The target is a cysteine-rich CPCC domain-containing protein from Streptomyces.

Target sequence: MADLHLICDTCRKPIDGATGYLWVDNSQINAVVKAVAEWNRAHTIPEGEPLAGGRMCSATDLFSYPEAVQWQAHHHACDPSQDASAYSIQADRISTWRELLDWTAHLMEKEWLTHTDWDDVLRGIHGGQSRLVLAATN

Starting nanobody, numbered sequentially along the chain: QVQLVESGGGLVQPGGSLRLSCAASRSIFPIYSMGWYRQAPGKERESVASHDIDGITEYADSVKGRFTISRDNAKNTVYLQMNSLKPEDTAVYYCTTFILRSMRTSWGQGTQVTVSS

Co-folded model of the target and the binder:
Amino acid sequence: MADLHLICDTCRKPIDGATGYLWVDNSQINAVVKAVAEWNRAHTIPEGEPLAGGRMCSATDLFSYPEAVQWQAHHHACDPSQDASAYSIQADRISTWRELLDWTAHLMEKEWLTHTDWDDVLRGIHGGQSRLVLAATN
Amino acid sequence: QVQLVESGGGLVQPGGSLRLSCAASRSIFPIYSMGWYRQAPGKERESVASHDIDGITEYADSVKGRFTISRDNAKNTVYLQMNSLKPEDTAVYYCTTFILRSMRTSWGQGTQVTVSS
């Protein structure tokens, strides 16, 4: 029964019902998927050597791993990128823990989810600030 | 994402020393690697030193014997002791971290080191 509130990344105020959304940029997802594939190929042990097909990388190589794409939360009026191609979830569709879990199960079917910061969304974190908070119970 | 705060940069004469620090915010997962990169004007960013969670360190050849990386896991802080500084060490030094469990990288905003001849 407790409600969840999504906090706008721009104005830092709650997003009411259908006035905003949680979203991720599709072109950035496509770019990171390609970059990860290239990174993996560059760090795979070549054919004809022992352990072919495994990964060979130093700790320093790990710093070059492509950064995850960040989910964003905005009111319609606060979104600076309204024309961008995005995967969006209306805020009123993730207003309870059950809805958030159902959405997570759906998103887990998508191979690109692991290249985003969805785990920080579930933790309610964005840049060290709260982004998903519990509403007070009446 | 881990937030990184660098400090300790500045202006120093050739042959001098500086100690850089980088404190990482709290993380749910252990930070696997912490390290330093640098970028001089007109050049590509290059690795300087790294320190993994097991104590394994790596250094660029250009800094071996002069720079020492150390790490305080309890404070999520990495240090770079830079001795015998040369004008070619002049660069912006960036702290970086990697969390293996989530495959996440984080970068600091950088701190300027200037070695005047």

Every structure and binding outcome described here is a computational prediction, not a measurement.

## Trial 1

Q: The binder's Thr105, in CDR3, rests against target Phe63 and Tyr65. What does Thr105 to Val do?

A: It is predicted to be beneficial, and becomes the working design. Val105 contacts target Phe63 and Glu67, while binder Glu58 loses its hydrogen bond to target Thr60. Exchanging a hydroxyl for a methyl preserves the shape and probably suits the aromatic neighbour better.

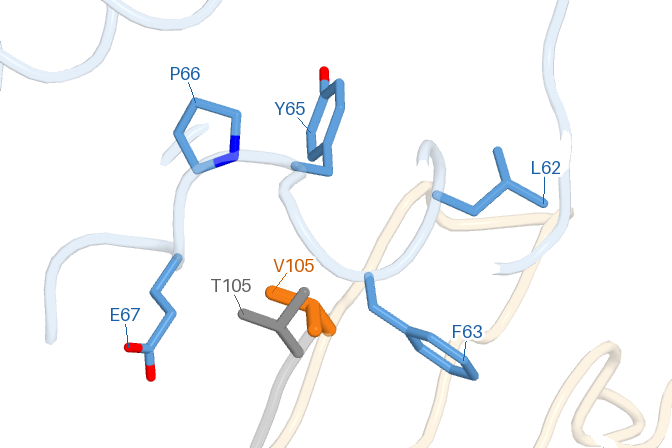
Thr105 to Val near target Phe63, Tyr65 and Glu67, with the old side chain gray, the new one orange and target residues blue. Only one of the repeated predictions is pictured each time, with dashes for its possible hydrogen bonds; the text follows the consensus of the predictions, so the two can differ.

## Trial 2

Q: Binder Gly35 (CDR1) grazes target Phe63, Ser50 (CDR2) lies against it, and Phe98 (CDR3) contacts target Leu62, Phe63 and Tyr65. What follows from Gly35 to Thr, Ser50 to Thr and Phe98 to Tyr?

A: Predicted affinity is far lower, and the variant is dropped. It cannot be placed reliably on the target. All three substitutions add bulk around target Phe63, so crowding is plausible.

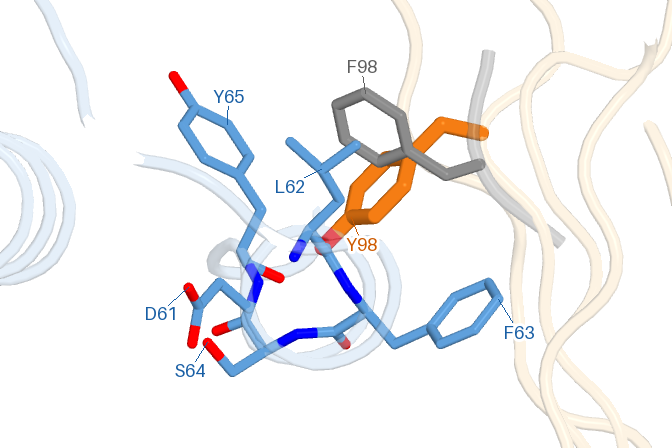
Phe98 to Tyr, laid onto the earlier design's pose, near target Leu62, Phe63 and Tyr65.

## Trial 3

Q: Binder Ser33 (CDR1) touches target Phe63, Asp54 (CDR2) has no lasting contact, and Val105 meets target Phe63 and Glu67. How do Ser33 to Leu, Asp54 to Tyr and Val105 to Ser fare?

A: They underperform badly in silico and are discarded. No dependable complex emerges. Serine gives up valine's nonpolar surface, but its effect cannot be separated from the others.

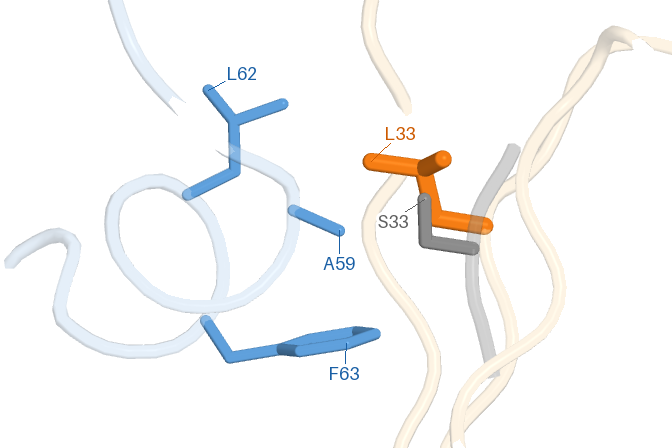
Ser33 to Leu near target Ala59, Leu62 and Phe63.

## Trial 4

Q: Binder Phe29 (CDR1) and Ser102 (CDR3) make no consistent contact, while Ser33 touches target Phe63. What about Phe29 to Tyr, Ser33 to Leu and Ser102 to Arg?

A: The set is expected to enhance affinity and becomes the working design. Leu33 reaches target Ala59, Leu62 and Phe63, Arg102 brushes target Asp119, and Tyr29 stays unengaged. Binder Tyr37 and Arg104 lose hydrogen bonds to the target backbone, and Ser50 leaves target Phe63. Wider hydrophobic coverage and a positive charge near an aspartate could each help. Leu33 is evidently tolerable, which casts suspicion on its partners in trial 3.

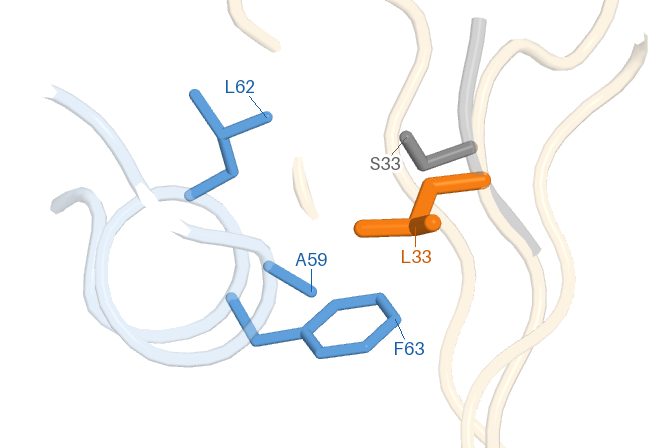
Ser33 to Leu beside target Ala59, Leu62 and Phe63.

## Trial 5

Q: Binder Leu33, Gly35 and Phe98 all border target Phe63, and Leu33 and Phe98 also touch target Leu62. What comes of Leu33 to Val, Gly35 to Ile and Phe98 to Val?

A: The combination is predicted to be strongly deleterious and is set aside. Its binding position is uncertain. Shrinking two side chains and enlarging another may spoil the fit, even though all are nonpolar.

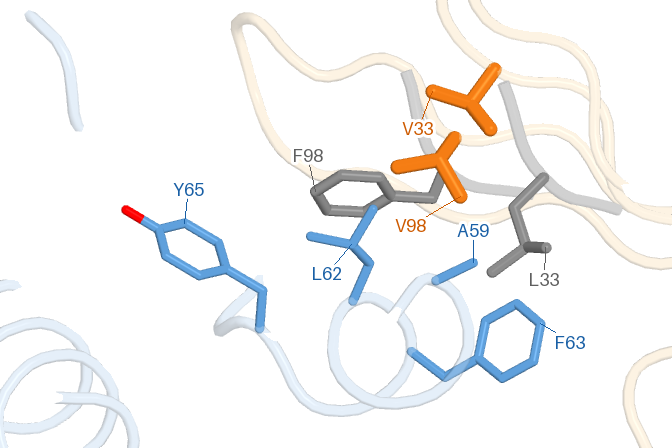
Phe98 to Val and Leu33 to Val near target Ala59, Leu62, Phe63 and Tyr65.

## Trial 6

Q: Binder Glu58, in CDR2, only skims target Ala59. Does Glu58 to Thr matter?

A: It is predicted to be neutral, so Glu58 stays. Thr58 lightly touches target Thr60, and binder Arg104 regains its hydrogen bond to the backbone of target Thr116. Position 58 seems too peripheral for its charge to count.

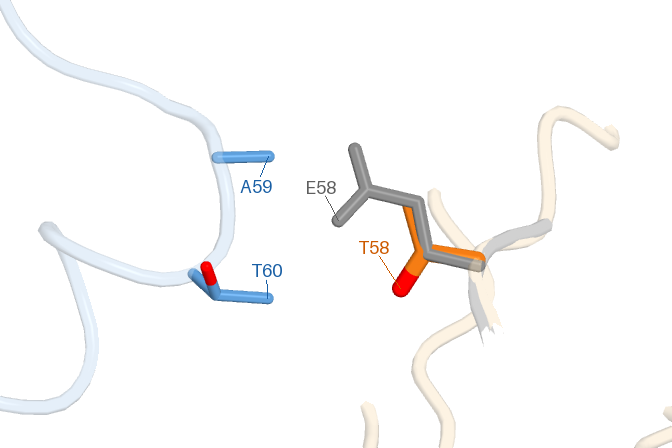
Glu58 to Thr near target Ala59 and Thr60.

## Trial 7

Q: Binder Leu33 covers target Ala59, Leu62 and Phe63, Glu58 skims Ala59, and Val105 meets Phe63 and Glu67. Where do Leu33 to Val, Glu58 to Asp and Val105 to Arg lead?

A: They are expected to reduce affinity and are not kept. Val33 loses target Leu62, which binder Leu100 picks up, and Asp58 grazes target Thr60. Arg105 lies against target Phe63 and hydrogen-bonds to its backbone. However, binder Gln3, Ile28 and Trp107 lose target Gly127, Arg123 and Glu67, respectively. The long arginine may be shifting the binder.

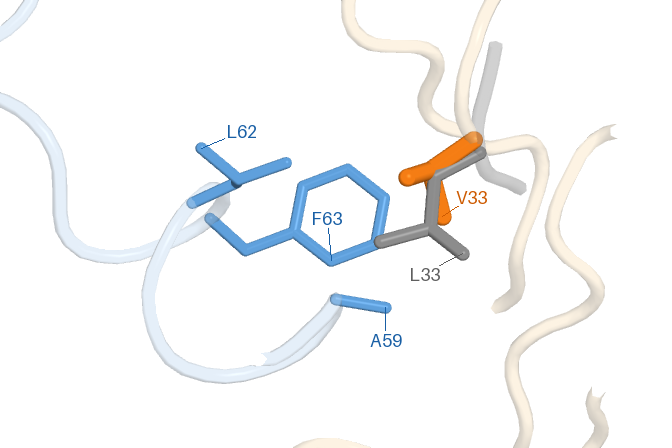
Leu33 to Val near target Ala59, Leu62 and Phe63.

## Trial 8

Q: Binder Phe98 nestles against target Leu62, Phe63 and Tyr65. What does Phe98 to Leu do alone?

A: Predicted affinity is much lower, and Phe98 stays. The variant finds no convincing placement. Hydrophobicity alone appears insufficient here, and the broad, flat ring probably supplies a fit that leucine cannot.

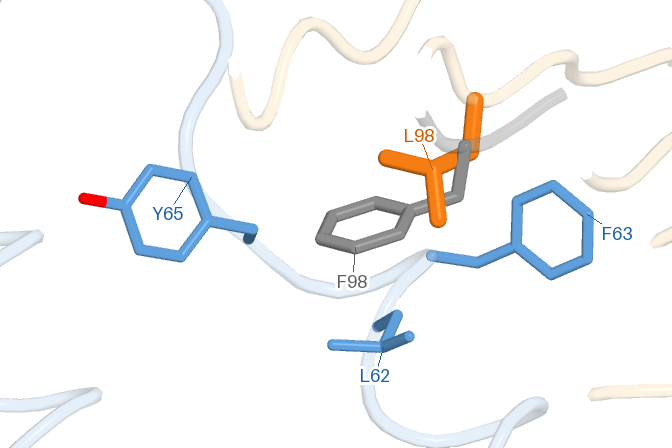
Phe98 to Leu near target Leu62, Phe63 and Tyr65.

## Trial 9

Q: Binder Val105 sits against target Phe63 and Glu67. How does Val105 to Tyr compare?

A: It underperforms by a wide margin in silico, so valine remains. Tyr105 keeps both contacts and hydrogen-bonds to the backbone of target Tyr65, but binder Gln3, Ile28 and Trp107 lose their contacts, as in trial 7. A large residue here probably gains locally while prying apart the wider interface.

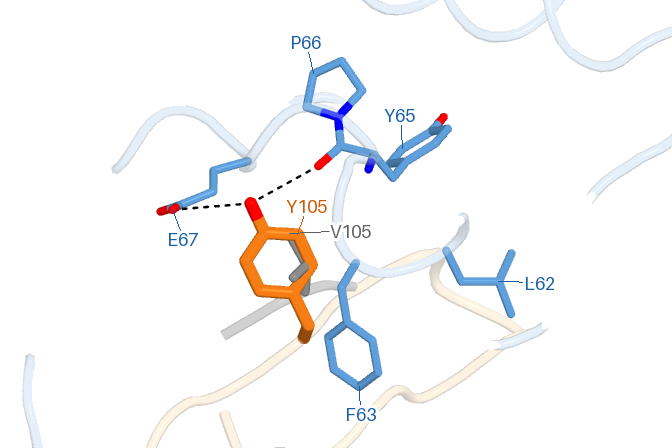
Val105 to Tyr near target Phe63, Tyr65 and Glu67.

## Trial 10

Q: With binder Phe98 still against target Leu62, Phe63 and Tyr65, what is the effect of Phe98 to Ser?

A: It is expected to reduce affinity sharply and is rejected. No reliable arrangement is found. A small polar side chain would presumably leave this hydrophobic patch uncovered.

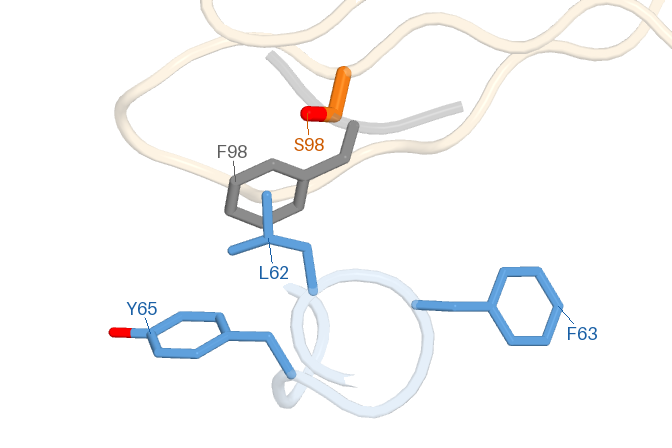
Phe98 to Ser near target Leu62, Phe63 and Tyr65.

## Trial 11

Q: Binder Glu58 skims target Ala59, while Thr96 (CDR3) and Phe98 both contact target Phe63. What happens with Glu58 to Trp, Thr96 to Leu and Phe98 to Tyr?

A: The trio is predicted to be highly deleterious, leaving the working design unchanged. The complex is poorly defined, perhaps through overfilling around target Phe63. Tyr98 appears here and in trial 2, but never alone, so its own cost is unknown.

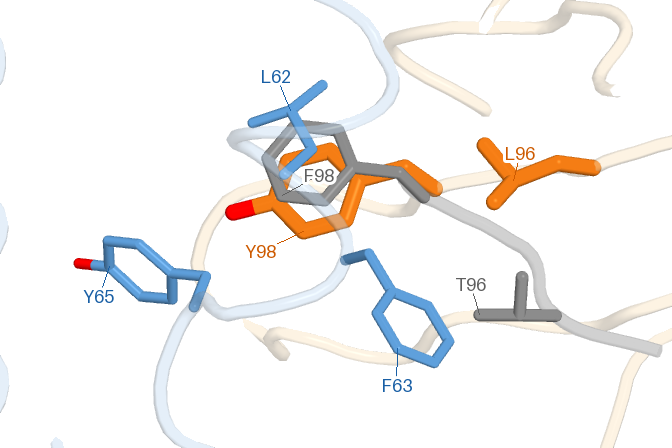
Phe98 to Tyr and Thr96 to Leu near target Leu62, Phe63 and Tyr65.

## Trial 12

Q: Binder Leu33 and Val105 both press on target Phe63, and Gly35 grazes it. What do Leu33 to Met, Gly35 to Leu and Val105 to Arg bring?

A: Predicted affinity is far lower, and none is kept. The binder has no well-supported position. Every variant that replaces Gly35 has ended this way, suggesting little room there, although other substitutions always accompany it.

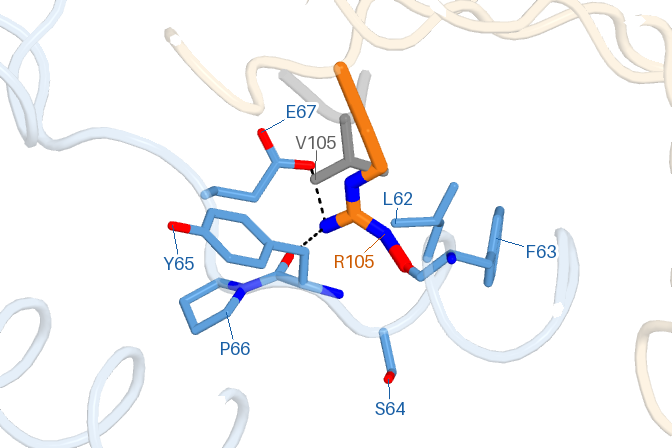
Val105 to Arg near target Phe63, Tyr65 and Glu67.

## Trial 13

Q: Binder Ile28 (CDR1) touches target Arg123, Leu33 covers target Ala59, Leu62 and Phe63, and Arg101 (CDR3) has no persistent partner. How do Ile28 to Pro, Leu33 to Ile and Arg101 to Glu perform?

A: They outperform the working design in silico and are carried forward. Pro28 retains target Arg123, Ile33 keeps Ala59 and Phe63 but not Leu62, and Glu101 remains unengaged. Binder Val105 trades target Glu67 for Tyr65. These contacts do not explain the gain, though proline might stiffen CDR1.

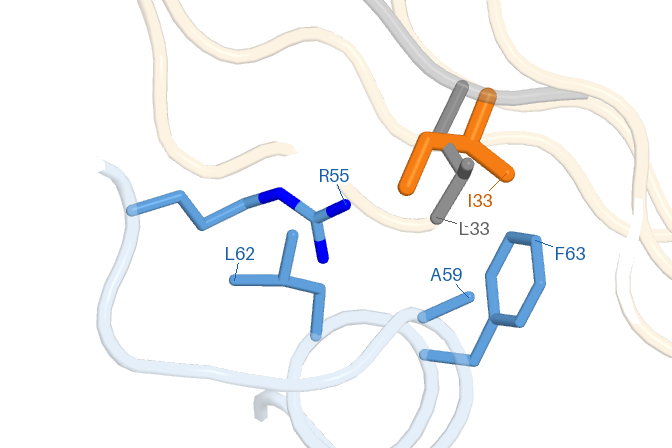
Leu33 to Ile near target Ala59, Leu62 and Phe63.

## Trial 14

Q: In the binder's CDR3, Thr96 touches target Phe63, Phe98 meets Leu62 and Phe63, and Met103 lies against Trp39 and Tyr65. What results from Thr96 to Ser, Phe98 to Asp and Met103 to Tyr?

A: They are expected to reduce affinity greatly and are dropped. No trustworthy complex forms in the model. Placing a charge against hydrophobic residues at position 98 could be explanation enough, so little is learned about the other positions.

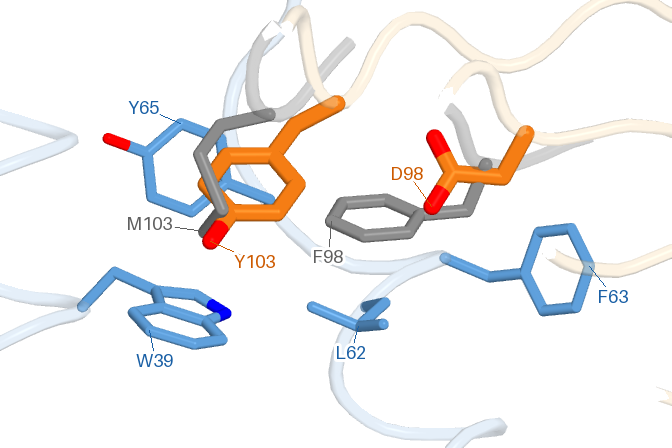
Met103 to Tyr and Phe98 to Asp near target Trp39, Leu62, Phe63 and Tyr65.

## Trial 15

Q: Binder Tyr32 (CDR1) and Phe98 contact target Leu62. Binder Arg104 (CDR3) touches target Ala68, hydrogen-bonds to the Thr116 backbone and forms a salt bridge with Asp119. What about Tyr32 to His, Phe98 to Gly and Arg104 to Tyr?

A: The variant underperforms severely in silico and is not retained. Its placement is unresolved. Removing the Phe98 ring and the charge needed for the salt bridge could both contribute.

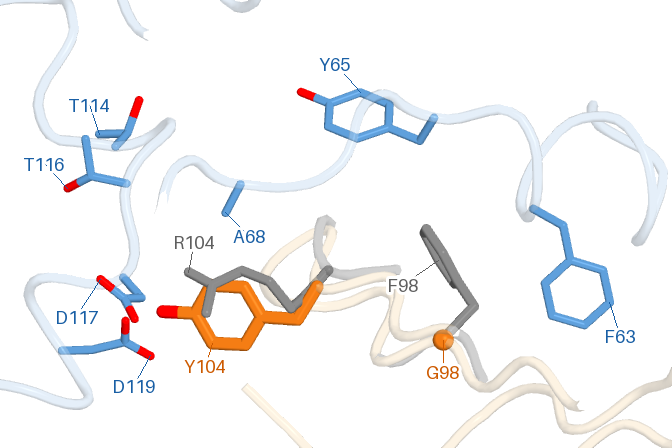
Arg104 to Tyr and Phe98 to Gly, laid onto the earlier design's pose, near target Phe63, Ala68, Thr116 and Asp119.

## Trial 16

Q: Binder Glu58 still only brushes target Ala59. What does Glu58 to Asp change?

A: Predicted affinity is about the same, and the working design stands. The shorter Asp58 makes no lasting contact, again suggesting a peripheral position.

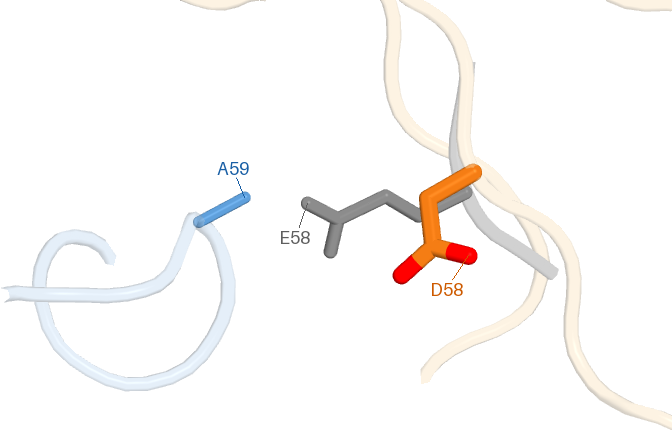
Glu58 to Asp near target Ala59.

## The resulting design

The best design overall comes from trial 13, carrying Pro28, Tyr29, Ile33, Glu101, Arg102 and Val105. Its predicted affinity is far higher than the starting nanobody's, with moderate confidence in the modelled interface.

Final sequence: QVQLVESGGGLVQPGGSLRLSCAASRSPYPIYIMGWYRQAPGKERESVASHDIDGITEYADSVKGRFTISRDNAKNTVYLQMNSLKPEDTAVYYCTTFILERMRVSWGQGTQVTVSS

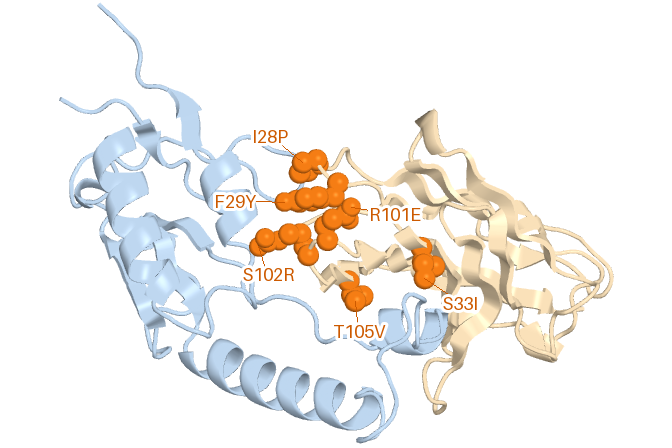
The whole final complex, with the target pale blue, the binder pale orange and side chains that differ from the start as orange spheres.

## What this target wants

The predictions favor close nonpolar packing around target Phe63 and its neighbours Ala59, Leu62 and Tyr65. Binder Phe98 is the clearest requirement, since even leucine is poorly tolerated. Position 105 favors compact, nonpolar valine. Position 33 accommodates leucine or isoleucine, though both arrive with other substitutions. Binder Tyr32, Tyr37 and Thr96 complete this patch, and Met103 extends it to target Trp39.

Target Asp119 appears to favor positive partners, forming modelled salt bridges with binder Arg102 and Arg104, although neither is tested alone. At the edges, binder Gln1, Gln3, Pro28 and Trp107 meet target Asp120, Gly127, Arg123 and Glu67, respectively. Position 58 accepts glutamate, aspartate or threonine about equally.

The predictions argue against replacing Phe98, against bulk at position 105 and, more tentatively, against adding a side chain at Gly35. They also suggest that a new hydrogen bond is poor compensation for contacts lost elsewhere across the interface.